Student: The target is a helix-turn-helix protein from Listeria.

Target sequence: MAQRQGFTIITNRVIDDEQLKGADKLVFMAICRYAHNKTRKCHPSRETLMKKAGVSKKPFQTSLTTLEARGYICIERRTSNGLKLSNEYTVMG

Starting nanobody: QVQLQESGGGLVQAGGSLRLSCAASGSTISNAYAGWYRQAPGKQREFVAISSPELSAYAGSVKGRFTISRDNAKNTVYLQMNSLEPEDTAVYYCNVYLDYQEYWGQGTQVTVSA

This is the structural model for those sequences.
């Protein structure tokens, strides 16, 4: 069995989208790094994603909005009895 | 190679409905990401809806009015468009992402008259 460890596959779709800024592509890459290979879902903290992508809070939030609006991710905001949990992200391609 | 054939576009009055179809040939798309984009004159192509095998996502402007669905036995993706508005007027494109390859249909015109 060939083991594929230590890499993340990024689709050409996001790479080729010239309307995305560099931060958008970095944030997408960070989300993909944590996405389960089969379900394409993950729930890393905002701080984890910001550190992995190398972006500060304002560009990070802008990039999430852009990626969601352009159909690259789904974001499910989660709470439990008024306590906010980390977002669930689904990679949509 | 995957080839995509859209159908179902046309002229409809505001408040009406249309169902777009995207029939795929060449490979099974049941495990693909499949979606719809649209482009109005003078505007950039914009996301409308996308389906993974498990989930669907929609642009905010169409949520609650449009529904993406699949018929895997027919290798076809649909876009049910209800409560159509003149601002939905555009060429609608089917898009499939399979095996790290992206495929586009030729588009079908949807025109919504006031």
């Amino acid at each position: 069995m060939a083991q594929r460890q230590g890499f993340t596959i990024i689709t050409n779709r996001v790479i080729d989208d010239e309307q995305l800024k560099g931060a958008d592509k970095l944030v997408f890459m960070a989300i993909c790094r944590y996405a389960h290979n089969k379900t394409r879902k993950c729930h890393p903290s905002r701080e984890t994603l910001m550190k992995k992508a190398g972006v500060s809070k304002k560009p990070f939030q802008t990039s999430l909005t852009t990626l969601e609006a352009r159909g690259y991710i789904c974001i499910e905001r989660r709470t439990s009895n008024g306590l906010k949990l980390s977002n669930e992200y689904t990679v949509m391609g | 190679q995957v080839q995509l054939q859209e159908s179902g576009g046309g002229l409809v009055q505001a408040g009406g409905s249309l169902r777009l179809s995207c029939a795929a040939s060449g490979s099974t798309i049941s495990n693909a990401y499949a979606g719809w984009y649209r482009q109005a004159p003078g505007k950039q192509r914009e996301f409308v809806a996308i389906s993974s095998p498990e989930l669907s996502a929609y642009a905010g402007s169409v949520k609650g009015r449009f529904t993406i669905s699949r018929d895997n036995a027919k290798n076809t993706v649909y876009l049910q468009m209800n409560s159509l508005e003149p601002e939905d007027t555009a060429v609608y494109y089917c898009n499939v992402y399979l095996d790290y390859q992206e495929y586009w249909g030729q588009g079908t015109q949807v025109t919504v008259s006031a």

Tutor: Every structure and binding outcome here comes from a computer prediction, not a measurement.

Student: Numbering sequentially along each chain, is the nanobody swap L55K expected to increase affinity?

Tutor: Yes, an increase is expected. The starting design has no reliable placement on the target. With lysine in CDR2, it docks, and K55 forms a salt bridge with target E76 while lying against C74, T90 and M92. That charge pair, impossible for leucine, probably outweighs the nearby positive charge of target K41. This mutant becomes the reference.

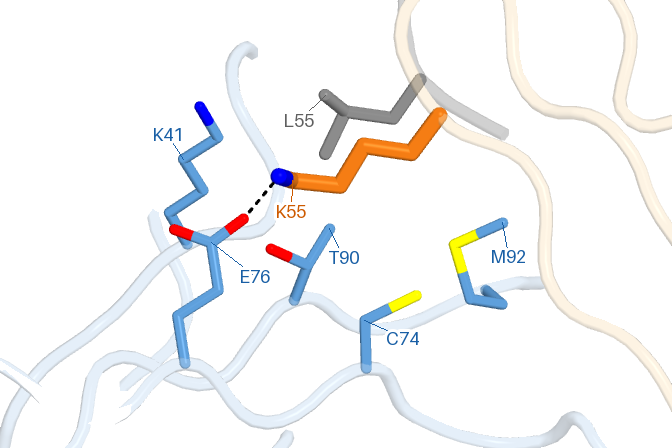
L55K beside target K41, C74, E76, T90 and M92, with the old side chain gray, the new one orange and target residues blue. In every panel, a dashed line is a polar contact in that particular model; the text counts only contacts that most of the models share.

Student: If we swap in V96W, does the binder hold on any differently?

Tutor: Not really; the prediction is about the same. Neither valine nor tryptophan at this CDR3 position makes lasting contact with the target. We keep the reference.

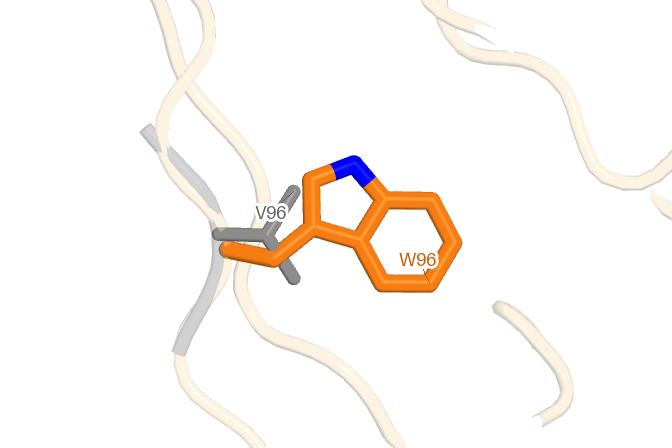
V96W, with no target residue close enough to draw.

Student: What's the verdict on N31A+K55L?

Tutor: Unfavourable, with weaker predicted binding and an uncertain pose. N31 in CDR1 has no stable contact to lose, whereas K55L removes the bridge to target E76. That is the likelier cause, since the starting design also has leucine there and docks unreliably.

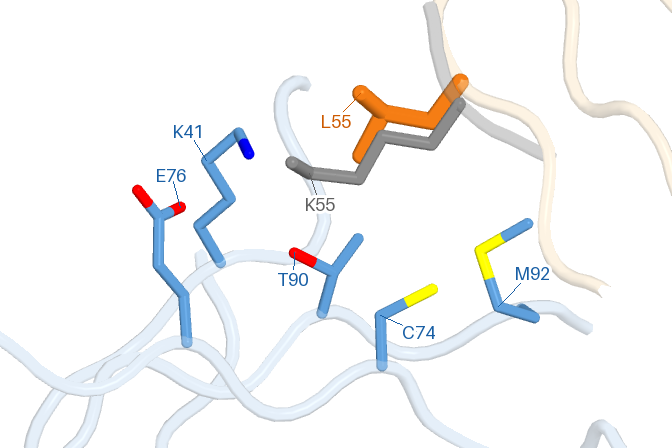
K55L with target K41, C74, E76, T90 and M92.

Student: What is the expected outcome of S52T+E102D?

Tutor: Probably much diminished binding, with no dependable pose. In the reference, CDR2's S52 rests against target M92, and CDR3's E102 pairs with target R13. Threonine may crowd the first site, or the shorter aspartate may fall short at the second; we can't separate them.

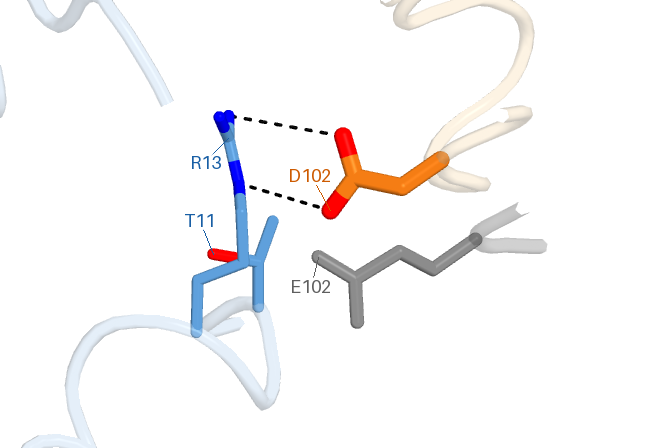
E102D with target T11 and R13.

Student: Is S52Y expected to increase affinity?

Tutor: No; a large decrease is expected, and the docking becomes uncertain. The small serine's place against target M92 may have no room for a ring.

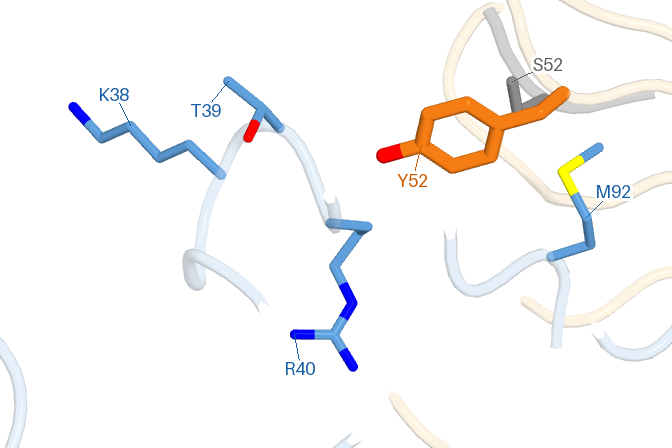
S52Y with target K38, T39, R40 and M92.

Student: With I50T+Y58E+Y100F, does the binder's grip change?

Tutor: Yes, it is predicted to weaken, leaving no trustworthy pose. In the reference, CDR2's I50 sits against target M92, Y58 grazes target A69, and CDR3's Y100 leans on target I9. Putting polar threonine beside a greasy methionine could be costly, but no single swap can be blamed.

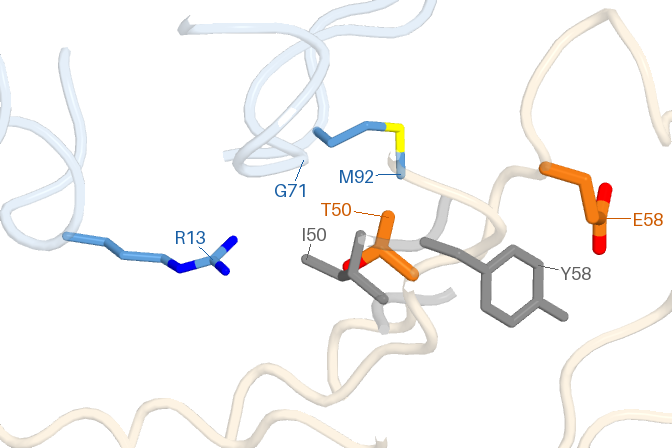
I50T and Y58E with target R13, G71 and M92.

Student: What's the verdict on V96L?

Tutor: Neutral; predicted binding is essentially unchanged. Leucine, like valine and tryptophan, finds no consistent partner on the target, so the reference stands.

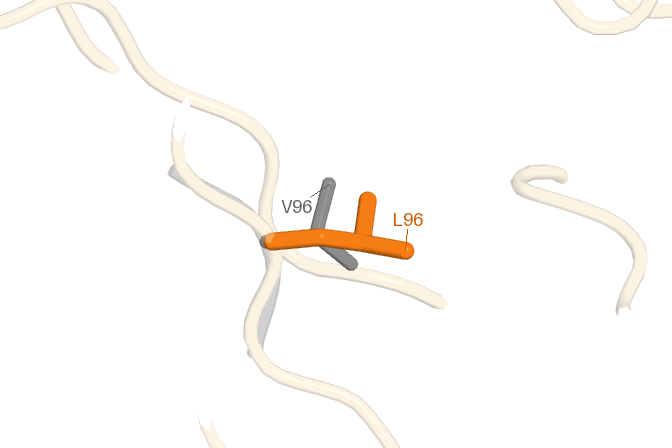
V96L, with no target residue within drawing range.

Student: What outcome is expected for I50W?

Tutor: Probably far weaker binding, without a settled pose. Tryptophan is hydrophobic too, but may be too bulky for the space isoleucine fills beside target M92.

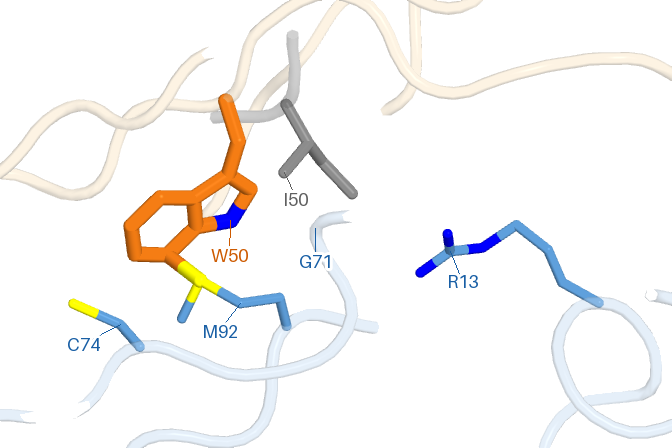
I50W with target R13, G71, C74 and M92.

Student: Is Y33F expected to increase affinity?

Tutor: No; little change is expected. This CDR1 tyrosine hydrogen-bonds to the backbone of target V91 and contacts M92 and G93. Phenylalanine gives up the bond but lies against all three, plus target R40, which may compensate. The reference keeps tyrosine.

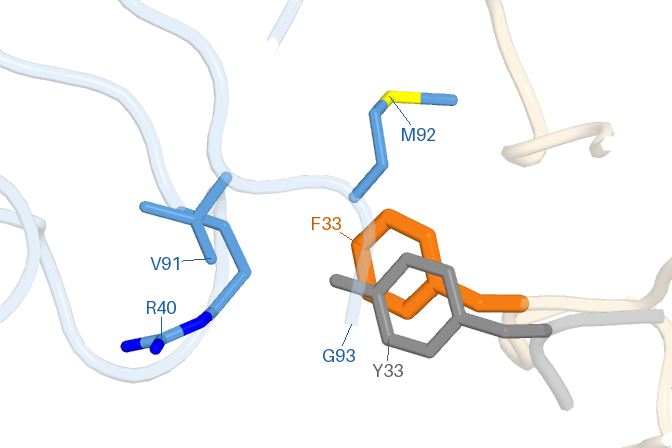
Y33F with target R40, V91, M92 and G93.

Student: If we swap in K55R+Y58V, does the binder hold on differently?

Tutor: Yes, it loses much of its modelled hold, and its placement is unclear. Arginine keeps the charge, but its broad tip may fit poorly where lysine reaches target E76. Valine also removes the ring that brushes target A69, so either swap could be responsible.

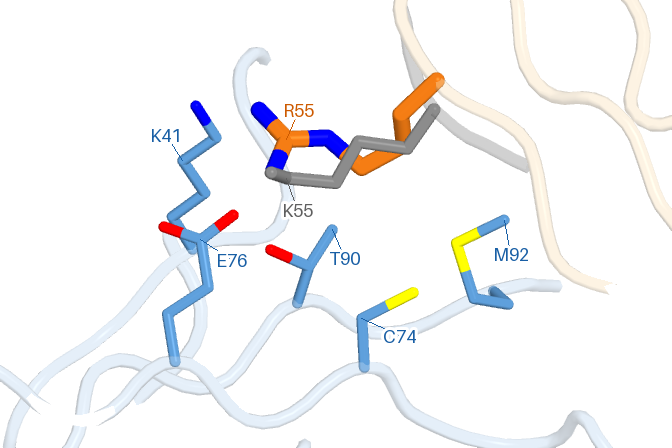
K55R, laid onto the reference pose, with target K41, C74, E76, T90 and M92.

Student: What's the verdict on S52T+Y100A?

Tutor: Strongly unfavourable in the prediction, with no convincing pose. Alanine strips away the ring that meets target I9, and threonine adds a branch beside target M92. Every mutant enlarging S52 has fared badly, suggesting a tight site, though threonine never appears alone.

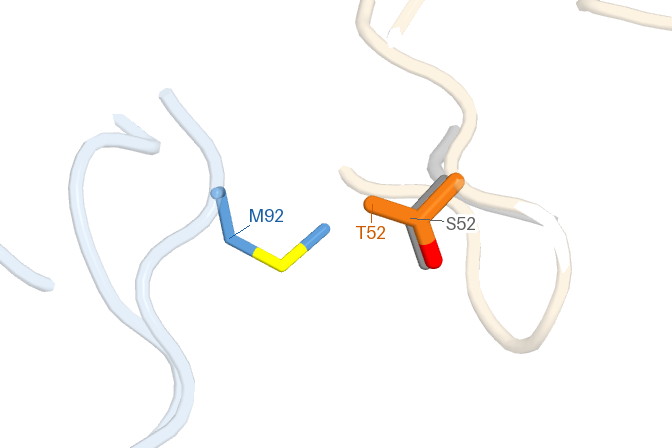
S52T with target M92.

Student: What is the expected outcome of E54K?

Tutor: Probably greatly diminished binding, and the pose is no longer reliable. E54 in CDR2 forms a salt bridge with target K41. Reversing its charge presumably turns attraction into repulsion.

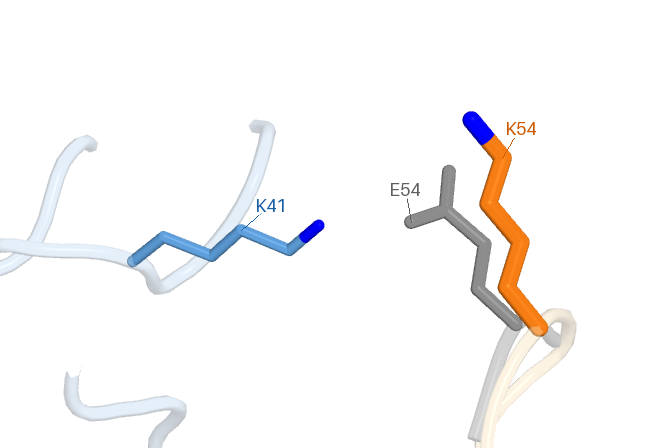
E54K, laid onto the reference pose, with target K41.

Student: Is E54D+Y100F expected to increase affinity?

Tutor: Yes, an increase is expected. D54 keeps the bridge to target K41, and F100 still rests on target I9. With the partners unchanged, the contacts don't explain the gain or say which swap supplies it. Both enter the new reference.

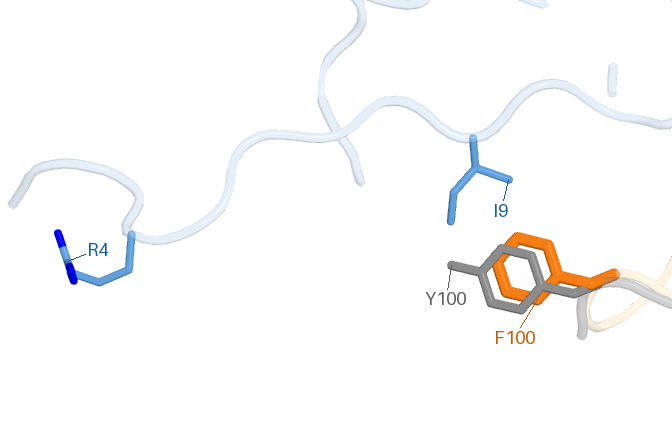
Y100F with target R4 and I9.

Student: If we swap in Y33F+S56K+Y97N, is the hold any different?

Tutor: Yes, it is predicted to hold on far better. F33 trades the hydrogen bond to target V91 for contact with R40, keeping M92 and G93. Position 56 in CDR2 only skims target C74, before and after. In CDR3, Y97 lies on target T11, whereas N97 meets G93.

Elsewhere, the binder's F100 gains target T11 and R40, and its framework Y37 gains target R13. Removing the large ring at 97 may let CDR3 settle closer. Y33F alone was neutral earlier, but none of these swaps can claim the credit. All three join the reference.

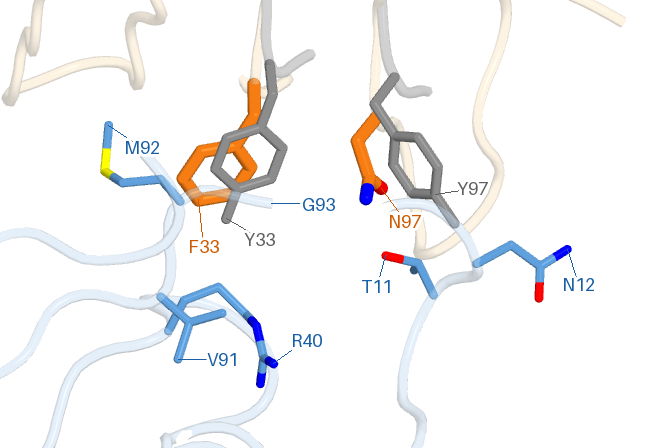
Y33F and Y97N with target T11, N12, R40, V91, M92 and G93.

Student: What's the verdict on S30G?

Tutor: Neutral, with much the same predicted binding. This CDR1 position makes no persistent target contact as serine or glycine, and we keep serine.

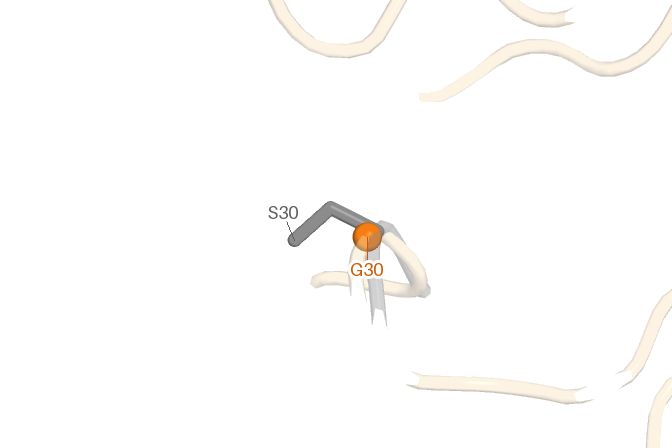
S30G, with no target residue near enough to show.

Student: What is the expected outcome of I50L+S51L+A57L?

Tutor: Probably diminished binding. In CDR2, L50 keeps target M92 and adds G71, while position 51 still only brushes M92. Position 57 goes from grazing target C74 to lying against G71 and M92. The binder's F100 gains target N37 but loses T11, and its F33 and N97 both lose target G93. The added bulk may shift the binder off those contacts, so the reference stays.

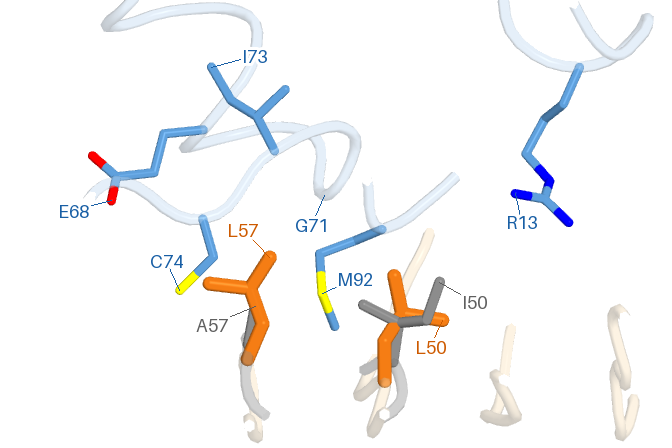
I50L and A57L with target R13, E68, G71, I73, C74 and M92.

Student: Is N95L expected to increase affinity?

Tutor: Yes, an increase is expected. At the base of CDR3, asparagine hardly reaches target R13, whereas leucine nestles against it, plausibly suiting the hydrocarbon stretch of arginine's side chain. The binder's W104 also gains contact with R13, and its E102 gains a hydrogen bond to target T11. This swap is kept.

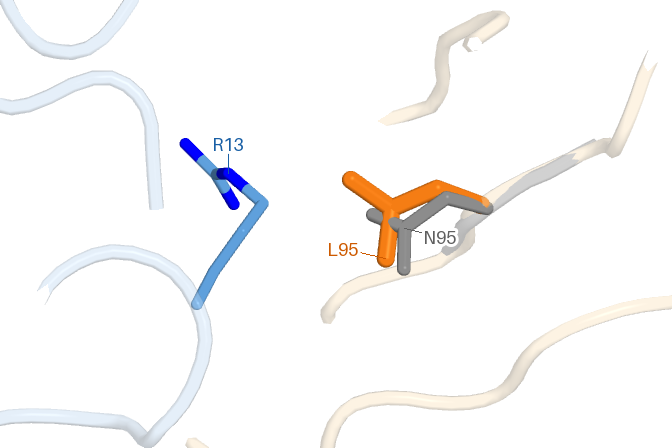
N95L with target R13.

Student: Which design is best overall?

Tutor: That last mutant, carrying Y33F+E54D+L55K+S56K+N95L+Y97N+Y100F. It is predicted to bind far better than the start, with a confidently modelled interface.

Final nanobody: QVQLQESGGGLVQAGGSLRLSCAASGSTISNAFAGWYRQAPGKQREFVAISSPDKKAYAGSVKGRFTISRDNAKNTVYLQMNSLEPEDTAVYYCLVNLDFQEYWGQGTQVTVSA

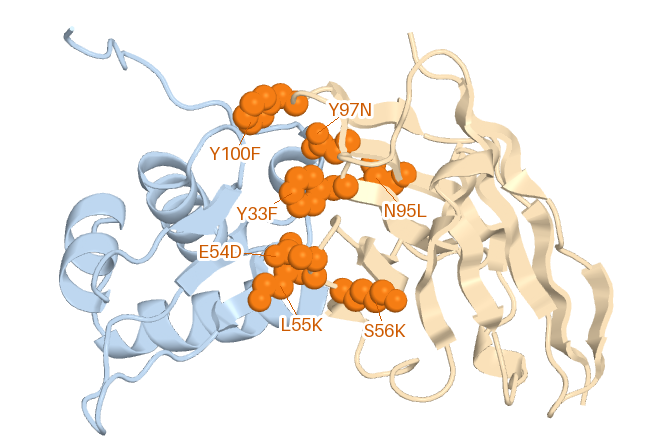
The whole final complex, with the target pale blue, the binder pale orange and side chains that differ from the start as orange spheres.

Student: So what does this target want from a binder?

Tutor: The predictions favor an acid at binder position 54 for target K41, beside a lysine at 55 for target E76. Around target M92, they favor an aromatic ring at 33, isoleucine at 50 and a small serine at 52.

Target R13 is surrounded by the binder's Y37, L95, E102 and W104, which combine packing with hydrogen bonds and a salt bridge. The binder's F100 covers target I9, T11, N37 and R40, and its compact N97 meets G93. Framework residues extend the interface, Q44 against target Q19 and F47 against target R70 and G71.

Avoid a positive charge at binder position 54, leucine at 55 and large rings at 50 or 52. Be wary of crowding CDR2, shortening E102 or removing the ring at 100, though that evidence comes from combined swaps. The swaps at 30 and 96, which make no lasting target contact, offer little predicted benefit.